# Redesigning a minibinder for an Aliidiomarina ABC transporter protein

The target is an ABC transporter domain-containing protein from Aliidiomarina; the sequence may represent just one domain.

Target sequence: MSEKLICQQLSVGYPRRPQVLQDIELAFEAGQVTCILGENGSGKSTLLKTLAGLMPPLSGFIHWRDQDLVNLGRRQRARDWGYLAQQGRPEWSMPVHEIVRLGTYARPDWSKQEAEEAHTWAMQETHCEGLANRPVLELSAGEQQRVLIARLLASRPQVILADEPTAGLDPRHQLEVMGLLQEQARQGALVITVMHDLALAASHSDQAVMLHQGGVFAAGDSREIIQPQNLRAVFGIG

Starting 70-residue minibinder: SEIERLEKILKYFKKEAKKFNKIVNEYLNADDPDDEEIFKKFVKAYDEFDGEILFLIDSIEEEIEKLKKQ

Structure prediction before any mutation:
């Protein structure tokens, strides 16, 4: 049975303000990386925060495993979902291993051994072992991003939502971050990421959603969606 | 101790969440919802706040309770 995150008649926006997006009909699938594209101000991050349960929808429904997301409790959200904020930066002097361990607390059902195994796996998956005893504030931006991804992975989430996870990183670290997200999708996770970099989206996503003028302009296989005619229509390129 | 370490982390996360919630409530309770200064502050708070902290607070509280019962 394929697991999906489904939007039905979804409208999003900030409270007390006009909606940013309306009549969204989308399905996101486990095992795939879906990128959300569009001009600045098109509602990419607003949609992602709404999908993450961090903002309520203005109207409509979001379903996960045939349950309305509204009925998903905060503990279930913490167990199965991971969210990486656009500008989330650690402001603490904690060692990397301690930051990553925080992610394991999302699974209070785990034994001490299960939590330690997940912590070890998350450190290995993100190549953070060599950083384990370093204070996170001493790390480069790219290294800090890997540590935040490790914390996210430490709960073994089934849904991963990332808001511009490569922003501000050099090309090597951008590829590393996208590779980590692709690997989680290959292992079965449902991955949704907001992106500005069209080339990275074209090369590192399976599906694409283009937002334009308050709605979904196009959605589907990223190879079919990220094409000159769509790029011209949405971004004015060419 | 582990409990004391977790309590320090929890205090920090709660302080950050409180700052965020204060800005959110300032906007939601504003007399003029079209005030662009208050709205921009609200949007900035949402963009900069690591929303995962809200879920980590719940998780850390539960872990502390689990440790106190051992």
């Amino acid at each position: 049975m394929s697991e999906k995150l489904i939007c039905q008649q979804l409208s999003v926006g900030y409270p007390r303000r006009p909606q940013v997006l309306q009549d969204i009909e989308l399905a996101f699938e486990a095992g795939q990386v879906t990128c959300i594209l569009g001009e600045n101000g098109s509602g990419k991050s607003t949609l992602l925060k709404t999908l993450a349960g961090l903002m309520p929808p203005l109207s409509g429904f979001i379903h996960w495993r045939d349950q309305d997301l509204v009925n998903l409790g905060r503990r279930q959200r913490a167990r199965d979902w991971g969210y990486l904020a656009q500008q989330g930066r650690p402001e603490w002097s904690m060692p990397v291993h301690e930051i990553v361990r925080l992610g394991t607390y999302a699974r209070p059902d785990w034994s001490k051994q299960e939590a330690e195994e997940a912590h070890t796996w998350a450190m290995q998956e993100t190549h953070c072992e060599g950083l384990a005893n370093r204070p996170v504030l001493e790390l480069s931006a790219g290294e800090q991003q890997r540590v935040l991804i490790a914390r996210l992975l430490a709960s073994r989430p089934q849904v991963i939502l990332a808001d511009e996870p490569t922003a501000g990183l050099d090309p090597r670290h951008q590829l590393e971050v996208m590779g980590l997200l692709q690997e989680q999708a290959r292992q079965g996770a449902l991955v949704i990421t907001v992106m500005h970099d069209l080339a990275l989206a074209a090369s590192h996503s399976d599906q694409a959603v283009m937002l334009h003028q308050g709605g979904v302009f196009a959605a589907g296989d990223s190879r079919e969606i990220i094409q000159p005619q769509n790029l011209r229509a949405v971004f004015g390129i060419g | 101790s582990e409990i004391e370490r977790l309590e320090k982390i929890l205090k920090y996360f709660k302080k950050e969440a409180k700052k965020f919630n204060k800005i959110v409530n300032e906007y939601l309770n504003a007399d003029d919802p079209d005030d662009e200064e208050i709205f921009k502050k609200f949007v900035k708070a949402y963009d900069e706040f690591d929303g995962e902290i809200l879920f980590l607070i719940d998780s850390i509280e539960e872990e502390i309770e689990k440790l106190k019962k051992q």

The site combines an arginine-rich loop (Tyr14 to Arg17), a strand (Trp81 to Tyr83) and helical surfaces bearing Lys49, Arg74, Arg77, Tyr105 and Arg151. The binder meets it with three helices.

Every structure and binding effect described here is a computational prediction, not a measurement. Each mutant is built on the current lead, initially the starting design.

## F42W, F55W and E62M

Relative to the current lead, F42W, F55W and E62M seem to leave predicted complex formation unaffected. Trp42 keeps phenylalanine's contacts with target Tyr14 and Pro15. Phe55 rested on target Leu54 and Arg77, whereas the larger Trp55 extends to the strand, and Met62 adds target Arg75 and Ala106. Binder Glu52, however, loses its hydrogen bond to the strand, perhaps offsetting these gains.

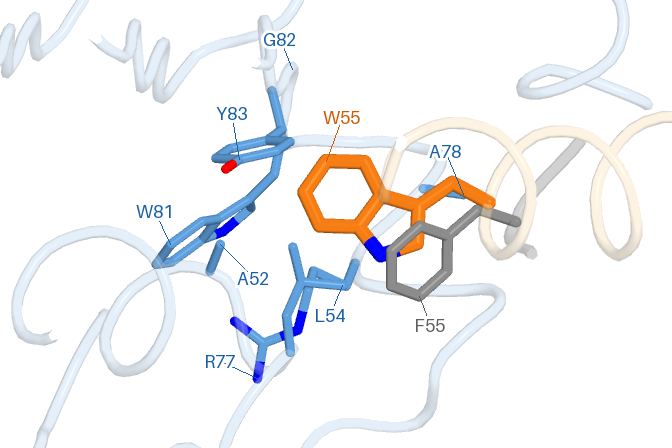
F55W near target Arg77, Trp81 and Tyr83, with the old side chain gray, the new one orange and target residues blue. Throughout, dashed lines are the polar contacts of just the one model drawn; the text follows the consensus of the predictions, so the two can differ.

## Y12R, F42Y and F55W

The binder is changed by Y12R, F42Y and F55W, with no net effect on predicted binding. Arg12 still lies against target Trp92 but lacks tyrosine's hydrogen bond to it. Tyr42 preserves the loop contacts. Trp55 again reaches the strand, while binder Glu52 loses contact with target Tyr83. The lead is unchanged.

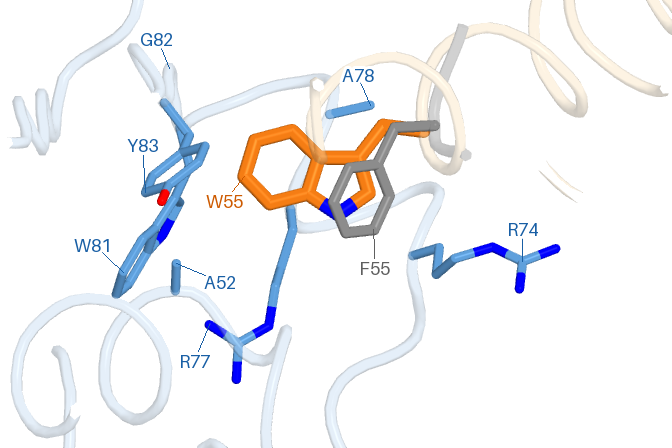
F55W beside target Arg74, Arg77, Ala78 and Trp81.

## D50M and E52F

Introduce D50M and E52F, and predicted binding declines. Asp50 and Glu52 formed salt bridges with target Arg151 and Arg77, respectively. Met50 instead touches target Leu54, and Phe52 touches target Trp92 and Arg151. Nonpolar packing seems a poor replacement for acids in this positively charged region.

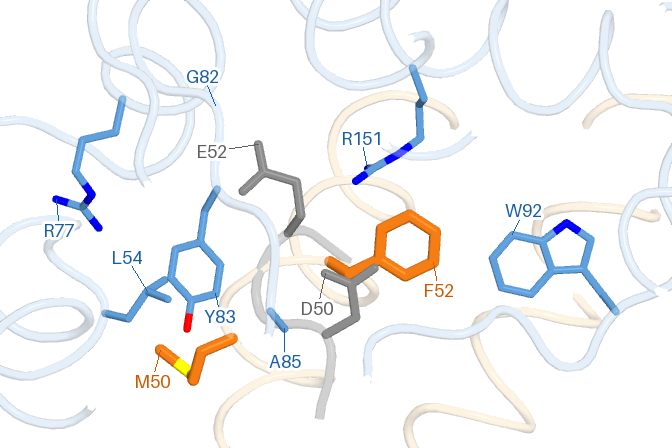
E52F and D50M among target Leu54, Arg77, Trp92 and Arg151.

## I9L and F55L

The binder bearing I9L and F55L is expected to bind worse than the current lead. Leu9 retains isoleucine's contacts with target Met94 and Leu102. Leu55 shifts from target Leu54 and Arg77 to Arg74 and Ala78, and binder Glu52 loses its salt bridge and strand contacts. The smaller side chain may support this region less well.

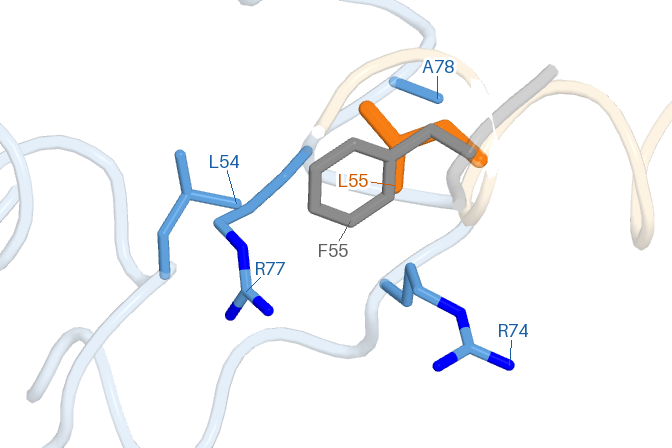
F55L with target Leu54, Arg74, Arg77 and Ala78.

## E36D, D58K and E62D

E36D, D58K and E62D appear to leave modelled complex formation unchanged. The shorter Asp36 gives up a salt bridge with target Arg17. Lys58 forfeits one with target Arg74 and approaches the like-charged Arg75. Asp62 gains a bridge to Arg75, which may partly compensate.

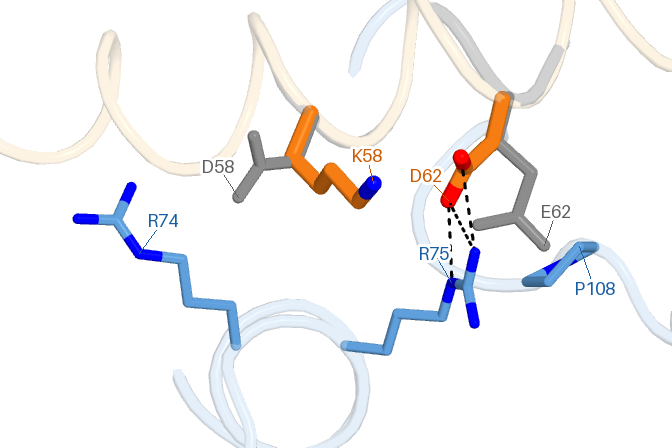
E62D and D58K near target Arg74, Arg75 and Pro108.

## F39Q and L56I

With F39Q and L56I, predicted binding is impaired. Phe39 lay against target Tyr14 and Arg17; Gln39 offers only a hydrogen bond to Arg17. Ile56, branched closer to the backbone than leucine, keeps target Arg151 but loses Leu102. Either loss of packing could be responsible.

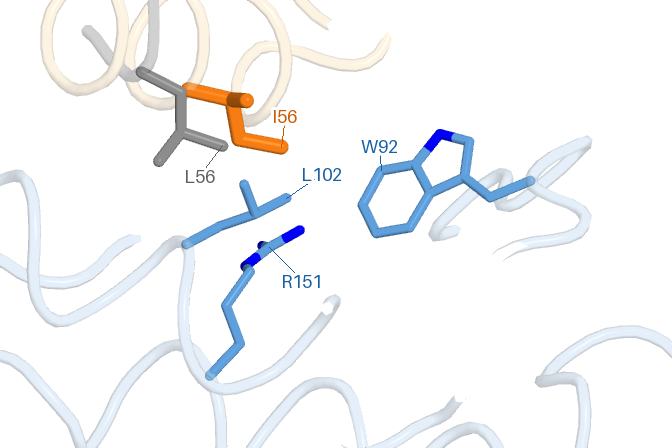
L56I beside target Trp92, Leu102 and Arg151.

## E2I, E52K and F55Q

Introducing E2I, E52K and F55Q lowers predicted binding. Position 2 contributes little before or after. Lys52 exchanges the bridge to target Arg77 and the Tyr83 contacts for a hydrogen bond to target Ser155, while Gln55 touches only target Ala78. Charge reversal and the missing aromatic ring are both plausible causes.

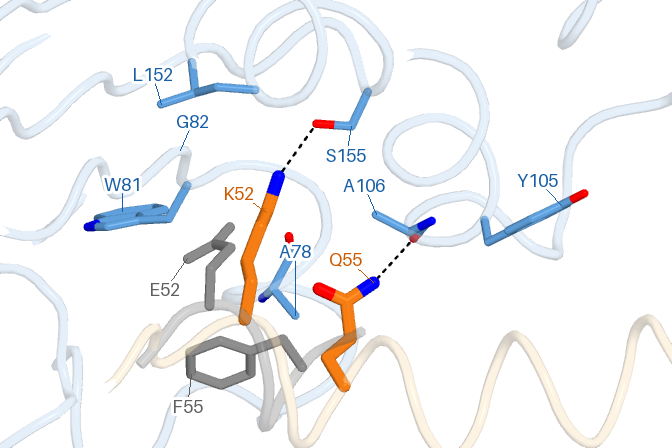
E52K and F55Q near target Ala78, Trp81 and Ser155.

## L28G and D47E

The mutant carrying L28G and D47E is predicted to bind as well as the current lead. Gly28 loses contact with target Pro15 but keeps the backbone hydrogen bond to Arg16, which needs no side chain. Glu47 drops aspartate's salt bridge with target Lys49. Neither lost contact seems essential here.

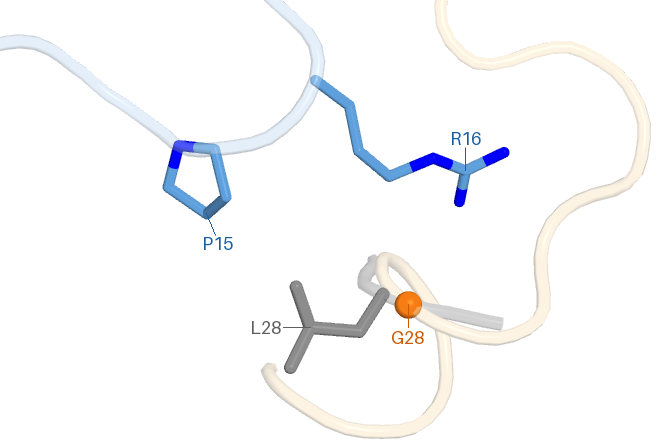
L28G beside target Pro15 and Arg16.

## A30M, D35S and E52R

A30M, D35S and E52R together are predicted to disfavor complex formation. Met30 loses alanine's backbone hydrogen bond to target Arg16, and position 35 remains peripheral. Arg52 still touches target Tyr83 but cannot pair with Arg77. Positive charge again looks unsuitable here, though the lost loop contacts may also matter.

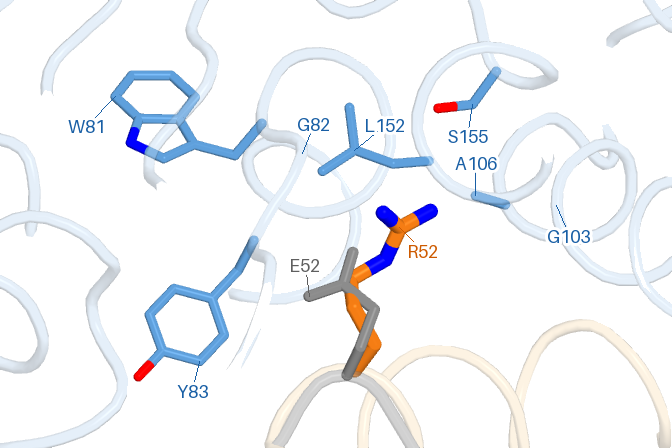
E52R near target Trp81, Tyr83 and Ser155.

## F42Y, G51P and F55W

The binder is changed by F42Y, G51P and F55W, and predicted binding is enhanced. Tyr42 maintains the loop contacts. Gly51 only grazed target Leu54, whereas Pro51 nestles against target Ala52 and Tyr83 and may stiffen the start of the third helix. Trp55 spreads across target Ala52, Arg77, Ala78 and the strand, this time without costing binder Glu52 its Tyr83 contacts.

F42Y and F55W were neutral alongside Y12R, so the difference could reflect adding proline, keeping Tyr12, or both. This mutant becomes the current lead.

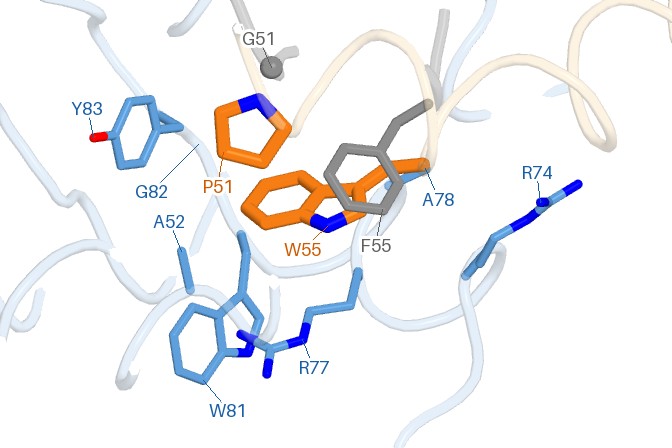
F55W and G51P with target Ala52, Arg77, Trp81 and Tyr83.

## L6M, F39W and E63D

Add L6M, F39W and E63D, and predicted binding does not shift. Met6 keeps leucine's contact with target Tyr105, and Trp39 covers target Tyr14 and Arg17 as phenylalanine did. Asp63 moves from target Tyr105 to Pro108. These substitutions largely preserve side-chain character, which may explain the tolerance.

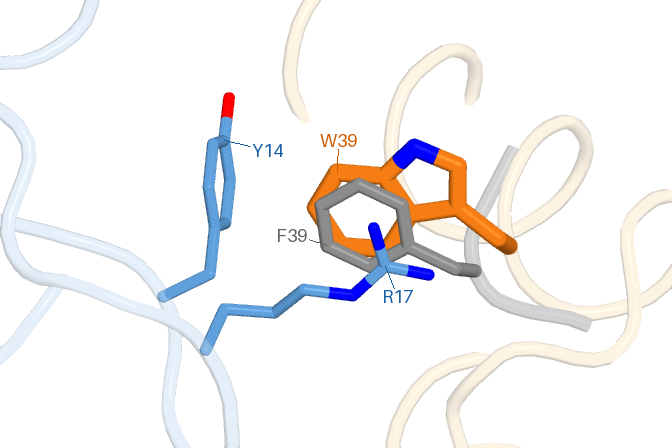
F39W beside target Tyr14 and Arg17.

## S59G and E62M

The binder with S59G and E62M is expected to hold the target about as well as the current lead. Gly59 gives up serine's packing against target Ala106 and Pro108. Met62 retains Pro108 but loses the lead's salt bridge with target Arg75, suggesting that this bridge is dispensable.

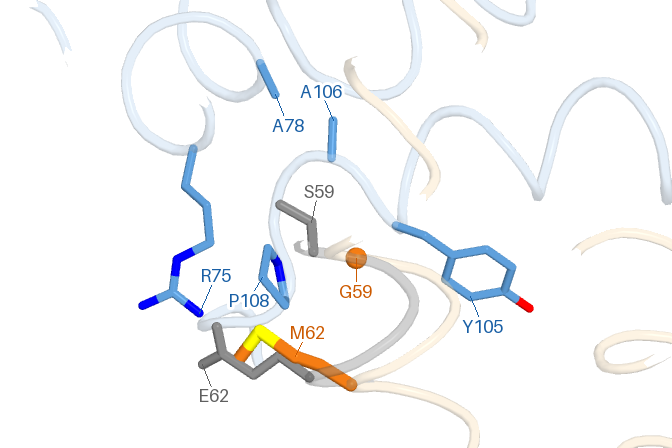
S59G and E62M near target Arg75, Ala106 and Pro108.

## W55F and S59F

W55F and S59F seem to disfavor the modelled complex. Phe55 withdraws from the strand, touching only target Arg74 and Ala78. Phe59 adds target Arg75, Ala78 and Tyr105 to serine's contacts, but this apparently cannot replace tryptophan's reach, and its bulk may itself disturb the fit.

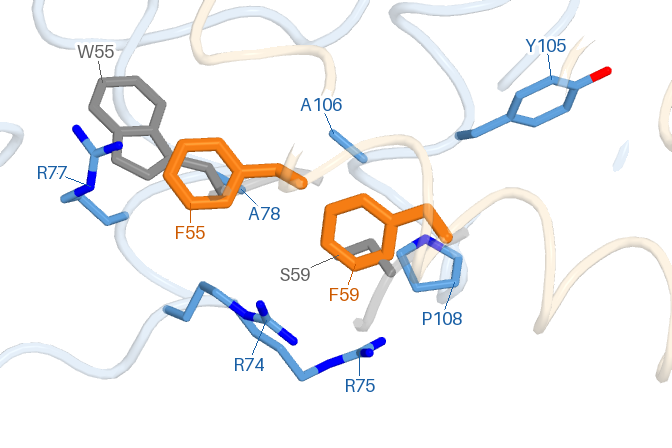
W55F and S59F among target Arg74, Ala78, Tyr105 and Ala106.

## Y46E and E62Y

Y46E and E62Y bring a predicted impairment of binding. Glu46 keeps the backbone hydrogen bond to target Lys49 but abandons the hydrophobic target Leu54 and Met55. Tyr62 loses the bridge to target Arg75. Since Met62 lost it without apparent cost, removing the ring at 46 is the likelier cause.

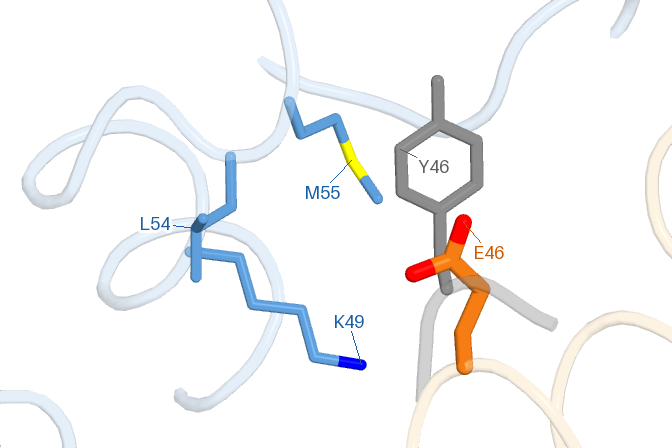
Y46E with target Lys49, Leu54 and Met55.

## L28Q and D35S

Introduce L28Q and D35S, and computed binding stays level. Like glycine earlier, Gln28 loses target Pro15 while keeping the backbone bond to Arg16. Ser35 gains a backbone hydrogen bond to target Arg17, which aspartate scarcely reached. The lead stays in place.

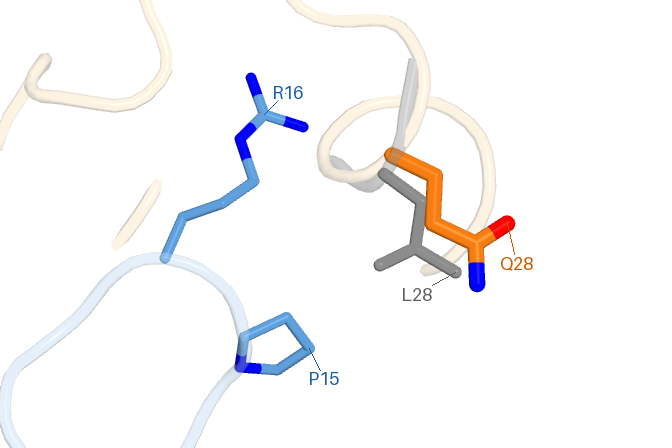
L28Q beside target Pro15 and Arg16.

## R5M and L56F

The binder bearing R5M and L56F is predicted to bind better than the current lead. Met5 trades a salt bridge with target Glu98 for packing against Tyr105. Leu56 touched target Ala106 in the lead, and Phe56 also reaches target Ala78, plausibly filling space beside these small residues. Their separate contributions are unknown, and both are carried forward.

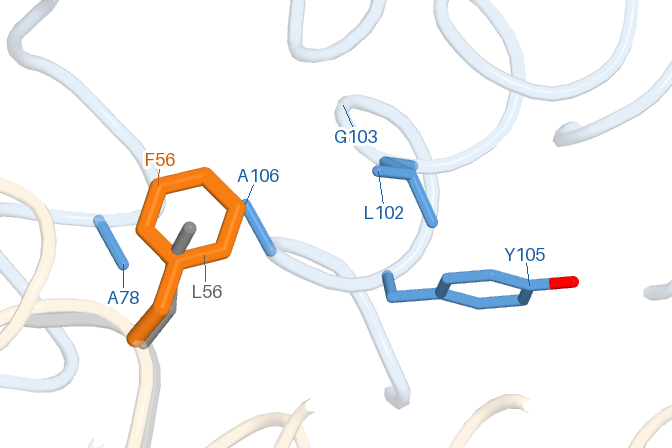
L56F near target Ala78, Tyr105 and Ala106.

## The resulting design

The best design combines R5M, F42Y, G51P, F55W and L56F. It is predicted to bind far better than the start, with a confidently modelled interface.

Final sequence: SEIEMLEKILKYFKKEAKKFNKIVNEYLNADDPDDEEIFKKYVKAYDEFDPEILWFIDSIEEEIEKLKKQ

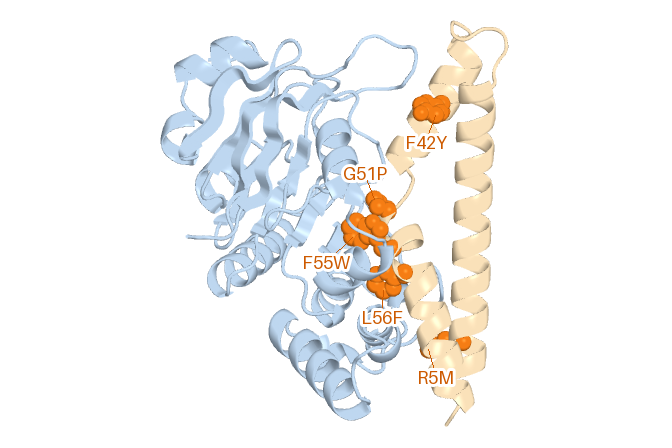
The final complex, with the target pale blue, the binder pale orange and side chains that differ from the start as orange spheres.

## What this target wants from a binder

The predictions favor a nonpolar core on the binder's third helix: Pro51 against target Ala52 and Tyr83, Trp55 reaching the strand, and Phe56 between target Ala78 and Ala106. Within it, they favor acidic Glu52, which finally pairs with target Arg151 and hydrogen-bonds to the Tyr83 backbone.

Elsewhere, the favored designs keep aromatic rings at binder positions 39 and 42 for the Tyr14 loop, and at 46 for target Leu54 and Met55. Nonpolar residues at 5 and 6 cover target Tyr105. Position 28 seems to contribute mainly through its backbone, and 62 tolerates methionine or aspartate.

The predictions argue against basic or aromatic residues at 52, smaller side chains at 55, and replacing the rings at 39 or 46 with polar groups. Each of these was tested alongside other substitutions, so the individual preferences remain inferences.